A nanobody against a cyclophilin-like domain

How can a nanobody's loops grip a surface built mostly of beta strands, where aromatic rings lie among polar and acidic groups? Covering the rings also takes water from their neighbors, which then need other hydrogen-bond partners. The target posing this problem is a cyclophilin-like domain-containing protein from Oscillospiraceae.

Target sequence: MINLQIGERNLTAELEGNSSAQAFLELLQEGPVTVQMHDYGNFEKVGPLPTSLPENNQQITTEPGDIILYQGNSITVYYDVNTWNFTRLGRVQGVTQQELKDILGEGDVAITFTLSNS

Starting nanobody: EVQLVESGGGLVQPGGSLTLSCAASGSTSSINVMAWYRQAPGKKRELVAGIDGHGYTVYMDSVKGRFTISRDNAKNSVYLQMNSLRAEDTAVYYCTAGTRPGRGVSYYKYWGQGTLVTVSS

Predicted complex (target, then binder):
Amino acid sequence: MINLQIGERNLTAELEGNSSAQAFLELLQEGPVTVQMHDYGNFEKVGPLPTSLPENNQQITTEPGDIILYQGNSITVYYDVNTWNFTRLGRVQGVTQQELKDILGEGDVAITFTLSNS
Amino acid sequence: EVQLVESGGGLVQPGGSLTLSCAASGSTSSINVMAWYRQAPGKKRELVAGIDGHGYTVYMDSVKGRFTISRDNAKNSVYLQMNSLRAEDTAVYYCTAGTRPGRGVSYYKYWGQGTLVTVSS
């Protein structure tokens, strides 16, 4: 499990069981990662990781809460449905689409990713 | 500014083939994804096929195995090989381009004028 800190809100996500998600976990073991995210297409919040991760691309139809890696260092949090060749890193748990959209807000948002050991 | 110019549309019999071409010009360095959309009369635009700068492709289910998208990055061009054409493939086909991959029209900032494909006996 990992945490996403978004403003005053803290969300949890389950990681996928792939080598990309494992590399992301290892990155977070070195400390929190804050990503400055931008809204794209009214579907996703996207921003750069500090390093590139290995890819495990598959054709994926996203669901609200999906955490996606694209082209090695582009991390996204989807809040709507999109289909492309992506790597899923994990999925936010315990929220509806509307709750997630409200938490993410419109426009730019900073998301801090941290490990969750509890 | 990016301009997209399609060519290759026309009238073809069912079971026939066509190749659509699209050339991009202008400020093309920002383009990552190129795609073909189509719109039949009275229908919404739909993604037919897309290809990103790394060569990954997506297709709508009804065209898988019949259509092939390809890309020539040196010419900033994208192609759609359409085989085994059916009457349901009749539509105006639009070349599109954008910076991020997606199946929604909002992902594609640049649109061509369209080229008509008519499949009729």
């Amino acid at each position: 499990m990992i945490n996403l800190q978004i403003g005053e809100r803290n969300l949890t996500a389950e990681l996928e069981g792939n080598s990309s998600a494992q590399a992301f976990l290892e990155l977070l073991q070195e400390g929190p990662v804050t990503v400055q995210m931008h809204d794209y297409g009214n579907f996703e919040k996207v921003g750069p990781l500090p390093t590139s991760l290995p890819e495990n691309n598959q054709q994926i139809t996203t669901e609200p809460g999906d955490i996606i890696l694209y082209q090695g260092n582009s991390i996204t949090v989807y809040y709507d449905v999109n289909t492309w060749n992506f790597t899923r890193l994990g999925r936010v748990q315990g929220v509806t689409q509307q709750e997630l959209k409200d938490i993410l807000g419109e426009g730019d948002v900073a998301i801090t990713f941290t490990l969750s050991n509890s | 500014e990016v301009q997209l110019v399609e060519s290759g549309g026309g009238l073809v019999q069912p079971g026939g083939s066509l190749t659509l071409s699209c050339a991009a010009s202008g400020s093309t360095s920002s383009i990552n994804v190129m795609a073909w959309y189509r719109q039949a009369p009275g229908k919404k635009r739909e993604l037919v096929a897309g290809i990103d700068g790394h060569g990954y492709t997506v297709y709508m289910d009804s065209v898988k195995g019949r259509f092939t998208i390809s890309r020539d990055n040196a010419k900033n061009s994208v192609y759609l090989q359409m085989n085994s054409l059916r009457a349901e493939d009749t539509a105006v086909y639009y070349c599109t381009a954008g910076t991020r991959p997606g199946r929604g029209v909002s992902y594609y900032k640049y649109w061509g004028q369209g080229t008509l494909v008519t499949v009729s006996s």

All structures and binding outcomes here are computed, and none is measured. Numbering runs sequentially along each chain, without an antibody scheme. Each step mutates the template, meaning the best nanobody so far, and a nanobody residue's contacts are always with target residues.

In CDR2, G50 grazes target W84, while P101 in CDR3 nestles against target Y70, W84 and F86. Is G50Y/P101I enhancing, neutral or detrimental for affinity? Strongly detrimental, by prediction, and no reliable complex emerges. Tyrosine may crowd W84, or the loop may need proline's compact, rigid ring.

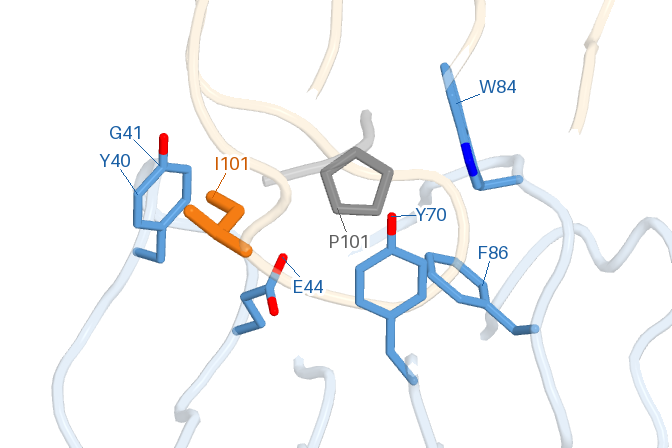
P101I overlaid on the earlier pose near target Y70, W84 and F86, with the old side chain gray, the new one orange and target residues blue. Dashes in these pictures mark polar contacts in a single prediction; the text counts only contacts that most of the models share.

D52 hydrogen-bonds to target Y70 and W84, and the backbone of R103 to target N82. Does D52N/R103Y do anything to binding at all? Yes, it greatly weakens predicted binding, leaving no trustworthy pose. Asparagine replaces an acceptor oxygen with a donor group, which may suit those partners poorly, though the new tyrosine could also be responsible.

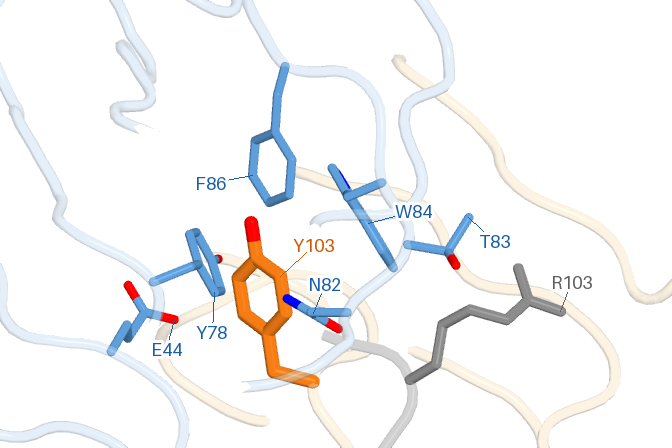
R103Y overlaid on the earlier pose near target N82, T83 and W84.

Neither G53 nor G104 touches the target steadily. Is binding better after G53S/G104S, or not? Better, the model says, and this variant becomes the template. S53 brushes target Q71, S104 rests on F43 and V58 reaches Q59, although D52 loses its bond to W84. Either serine may help by adding contact or restraining a flexible loop.

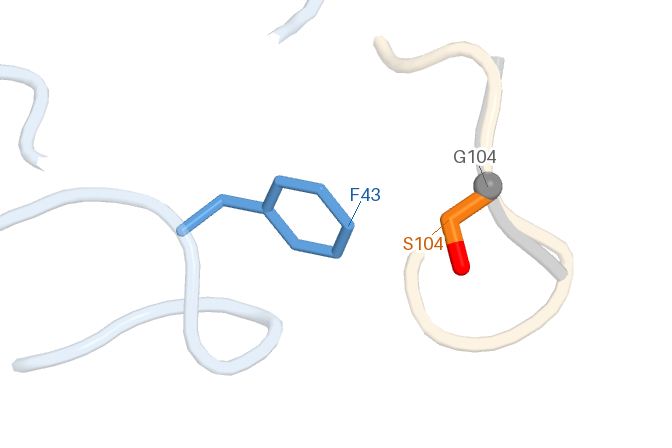
G104S beside target F43.

The backbone of T57 bonds to target N85. Y107 lies against target Y40, F43, E44 and N82, hydrogen-bonding to the last two. Is T57Q/Y107R expected to increase affinity? No, little change is expected, and the template stays. Q57 has no steady contact, but R107 lies on Y40, bonds to it through the backbone and forms a salt bridge with E44. That charge pair, with the restored bond from D52 to W84, may offset the lost contacts.

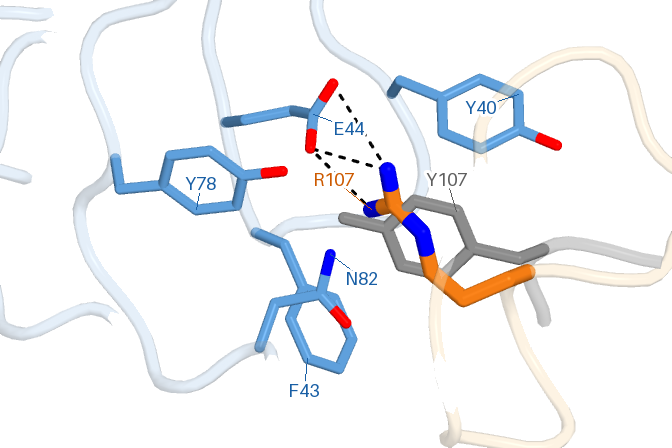
Y107R among target Y40, F43, E44 and N82.

V33 leans on target W84, and D52 bonds to target Y70. Would the V33F/D52K variant bind less well than the template? Yes, far less well in the prediction, with no dependable placement. Both side chains grow and one reverses its charge, so crowding or the loss of an acceptor is plausible.

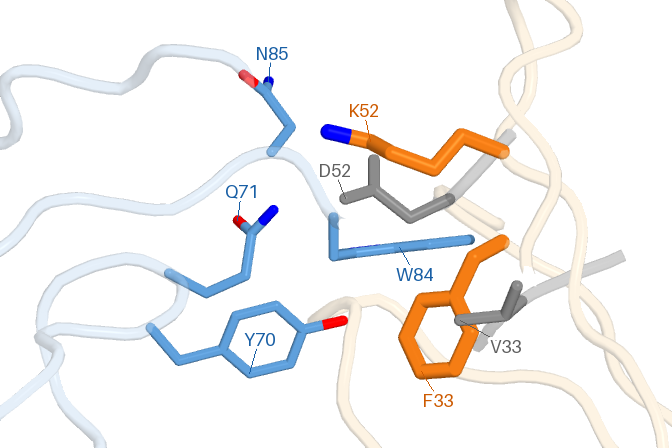
V33F/D52K near target Y70, Q71 and W84.

Y107 covers the target patch around F43 and E44, while Y108 only skims target W84. Is it true that Y107K/Y108K would leave binding unaffected? No, predicted binding drops. Neither lysine holds a contact, and S104 leaves F43. Lysine lacks the flat group that tyrosine and arginine offer at 107, which may explain the loss, though Y108K could contribute.

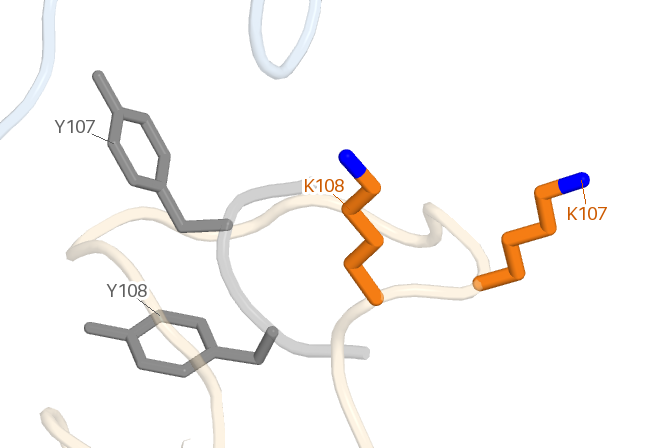
Y107K/Y108K, with the old binder overlaid on the new pose.

D52 bonds to target Y70, a ring that P101 also touches along with W84 and F86. Is D52T/P101V enhancing, neutral or detrimental? Severely detrimental, as computed, and the binding pose is uncertain. Threonine may not replace the carboxylate's bond, and valine cannot constrain the backbone as proline does, but their effects are not separated.

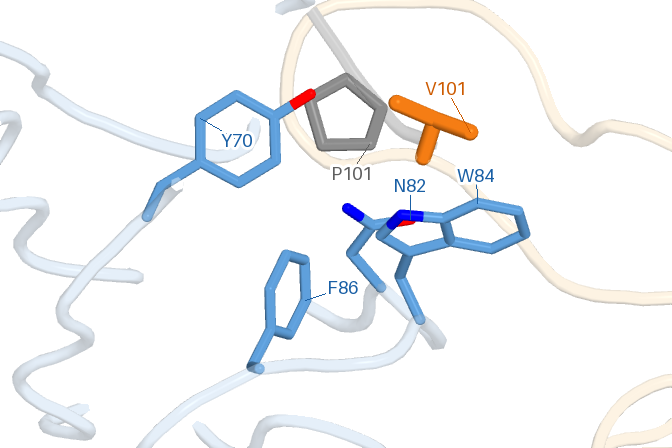
P101V near target Y70, W84 and F86.

N32 in CDR1 hydrogen-bonds to target Y70 and Q71, and T57 meets target N85 through its backbone. Does N32Y/T57H do anything to binding? Yes, modelled binding weakens sharply, and no convincing complex forms. Since glutamine at 57 appears in a neutral variant, suspicion falls more on a bulky ring replacing the small amide at 32.

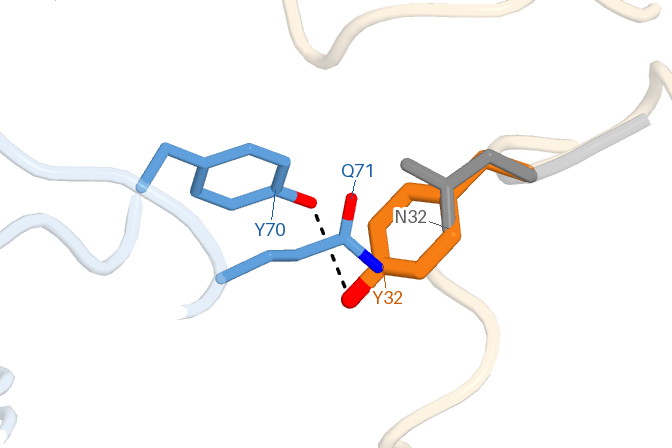
N32Y beside target Y70 and Q71.

S106 hydrogen-bonds to the backbone of target G41, and Y108 lies at the fringe of target W84. Is binding better after S106F/Y108W, or not? It is predicted to be much worse, with no reliable pose. Phenylalanine removes the bonding hydroxyl, and either enlarged side chain may be hard to accommodate.

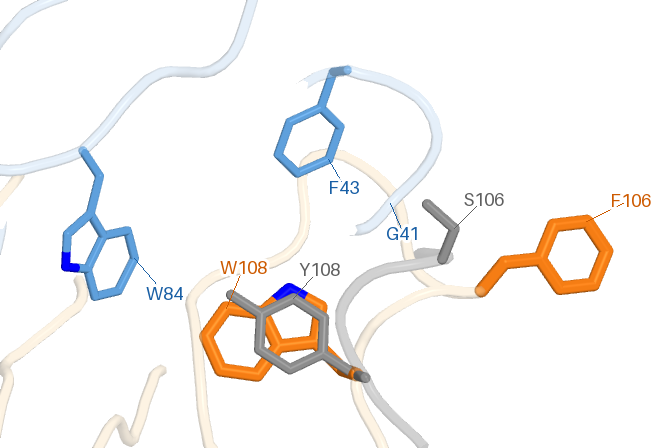
S106F/Y108W near target G41, F43 and W84.

N32 bonds to target Y70 and Q71, and T99 to target Y40. Is N32M/T99Y expected to increase affinity? No, a decrease is expected. M32 touches the same partners without hydrogen bonds, while Y99 lies against Y40 and bonds only through its backbone. Nonpolar contact seems a poor substitute for the side-chain bonds at one or both positions.

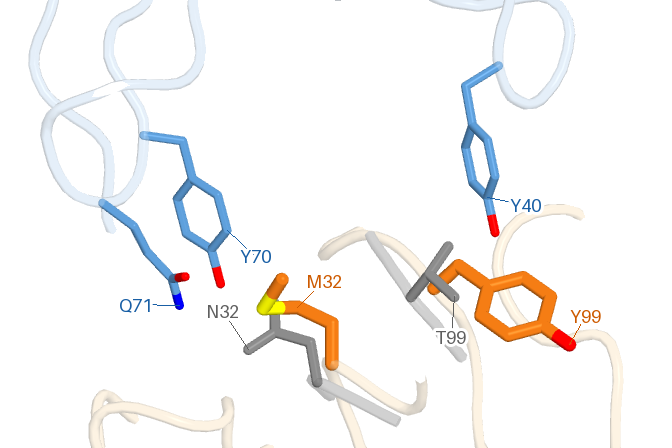
N32M/T99Y near target Y40, Y70 and Q71.

Next to T99 and its bond to target Y40, R100 stretches across Y40 and V46, pairs with the charge of E44 and hydrogen-bonds to S74 and T76. Would T99V/R100I bind less well than the template? Yes, much less well, the model indicates. Both new residues still touch Y40, and I100 reaches Y70, but their side chains make no polar bonds and P101 loses F86. Dismantling the arginine's network is probably the larger cost.

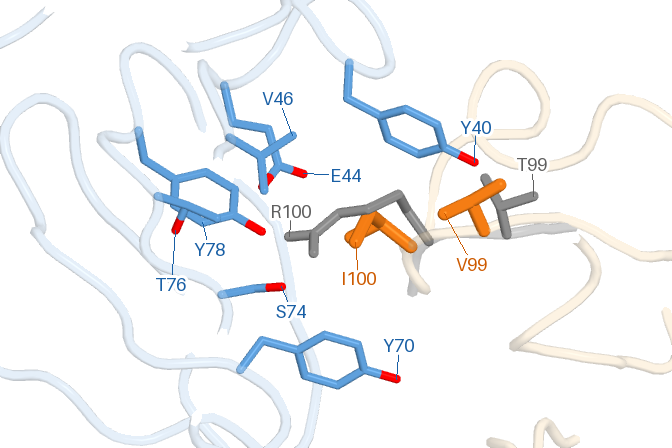
T99V/R100I among target Y40, E44, S74 and T76.

H54 rests against target Q71, and V58 against target Q59 and W84. Is it true that H54G/V58N would leave binding unaffected? No, computed binding rises, and both mutations enter the template. N58 keeps W84 and bonds to the backbone of target T83. G54 hardly reaches Q71, but S53 now bonds to it, and D52 regains its bond to W84. Removing histidine may let CDR2 settle more favorably, though N58 could share the credit.

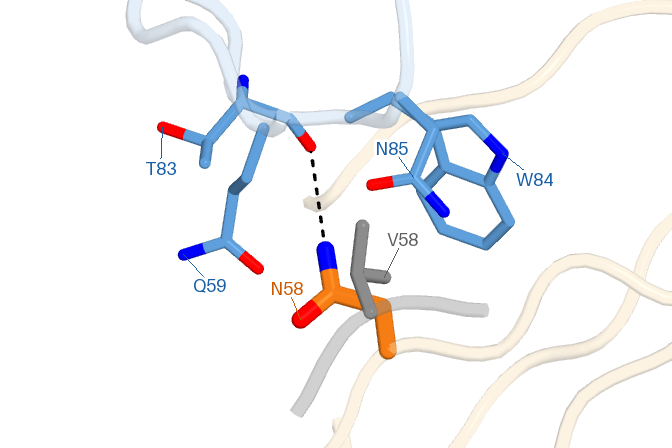
V58N near target Q59, T83 and W84.

G50 and I51 each make only glancing contact with target W84. Is G50F/I51Y enhancing, neutral or detrimental? Detrimental, by prediction. F50 presses on W84 and Y51 finds no steady partner, while N58 loses its bond to T83 and Y107 loses N82. The added bulk apparently disturbs more than it supplies.

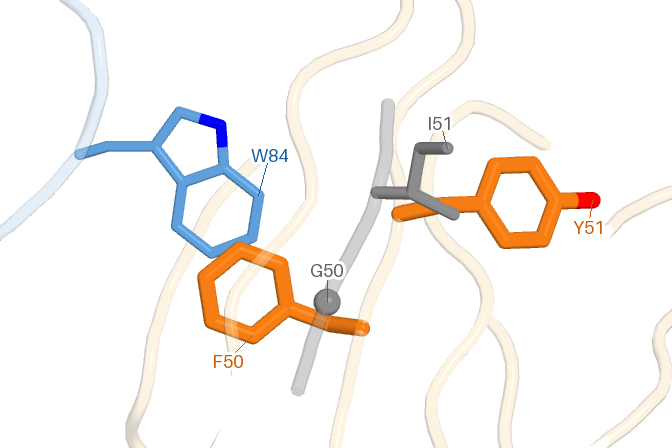
G50F/I51Y beside target W84.

G102 lightly touches target N82 and W84, while S106 sits against target G41 and bonds to its backbone. Does G102R/S106T do anything to binding? Yes, it weakens predicted binding drastically, and the nanobody cannot be placed with confidence. The loop may need glycine's small size and backbone freedom, or lack room for threonine's extra methyl group.

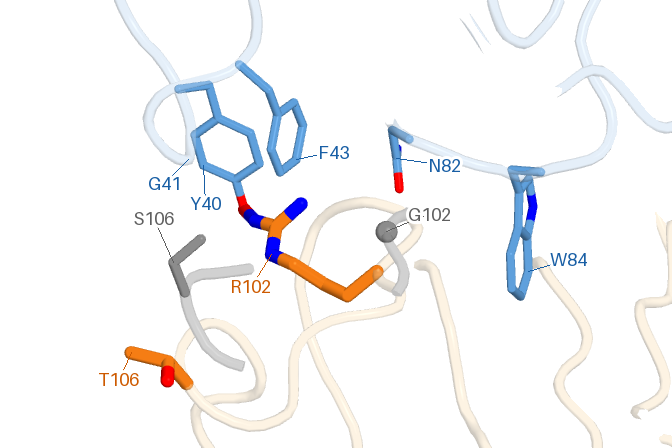
G102R/S106T near target G41, N82 and W84.

N58 bonds to the backbone of target T83 and touches W84, while S104 rests on target F43. Is binding better after N58V/S104D, or not? Better, yes, in the model, and this becomes the template. V58 keeps W84, D104 keeps F43, R103 gains a bond to the T83 backbone, and K109 reaches Y40. Asparagine at 58 thus looks dispensable. Aspartate forms no salt bridge with the target, so its own contacts do not explain the gain.

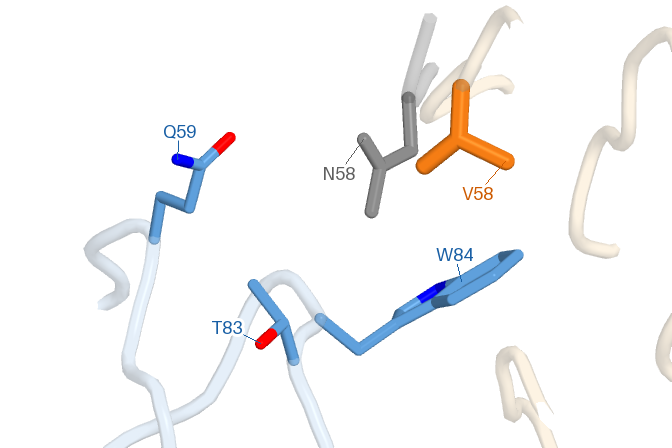
N58V near target Q59, T83 and W84.

I51 skims target W84, whereas Y56 covers W84 and N85 and hydrogen-bonds to Q59. Is I51Y/Y56V expected to increase affinity? No, a decrease is expected. Y51 remains peripheral, V56 retains only N85, and N32 loses its bond to Q71. Losing the ring and hydroxyl at 56 probably hurts, although I51Y appears in two weaker variants and may carry its own cost.

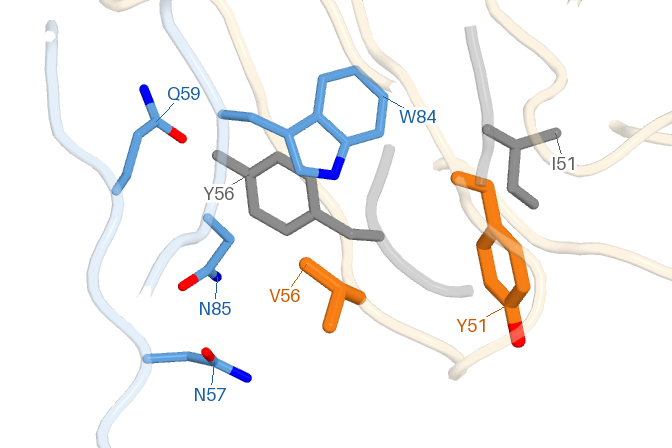
I51Y/Y56V near target Q59, W84 and N85.

The best design overall is the template formed by N58V/S104D. It differs from the start by G53S/H54G/G104D, has a confidently modelled interface and is predicted to bind far better.

Final nanobody: EVQLVESGGGLVQPGGSLTLSCAASGSTSSINVMAWYRQAPGKKRELVAGIDSGGYTVYMDSVKGRFTISRDNAKNSVYLQMNSLRAEDTAVYYCTAGTRPGRDVSYYKYWGQGTLVTVSS

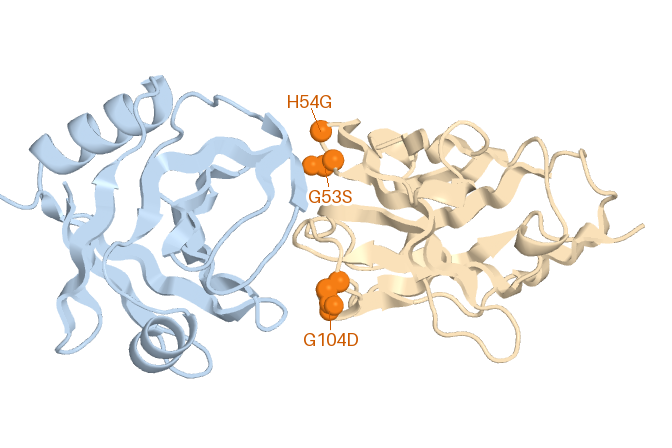
The final complex, with the target pale blue, the binder pale orange and side chains that differ from the start as orange spheres.

The predictions favor a binder that covers this target's rings while satisfying the polar groups between them. In CDR3, that means arginine at 100 for target E44, S74 and T76, proline at 101 against Y70, W84 and F86, and small hydroxyl side chains at 99 and 106 for Y40 and G41. Position 107 suits tyrosine, or perhaps arginine, spanning target Y40 and E44. In the other loops, the binder's short polar N32, D52 and S53 supply hydrogen bonds, while V33, Y56 and V58 surround target W84.

The predicted gains come with small residues at binder positions 53, 54 and 104. The changes to avoid are added bulk around target Y70, W84 and G41, and nonpolar replacements for hydrogen-bonding side chains. Because the mutations come in pairs, each preference at a single position remains an inference.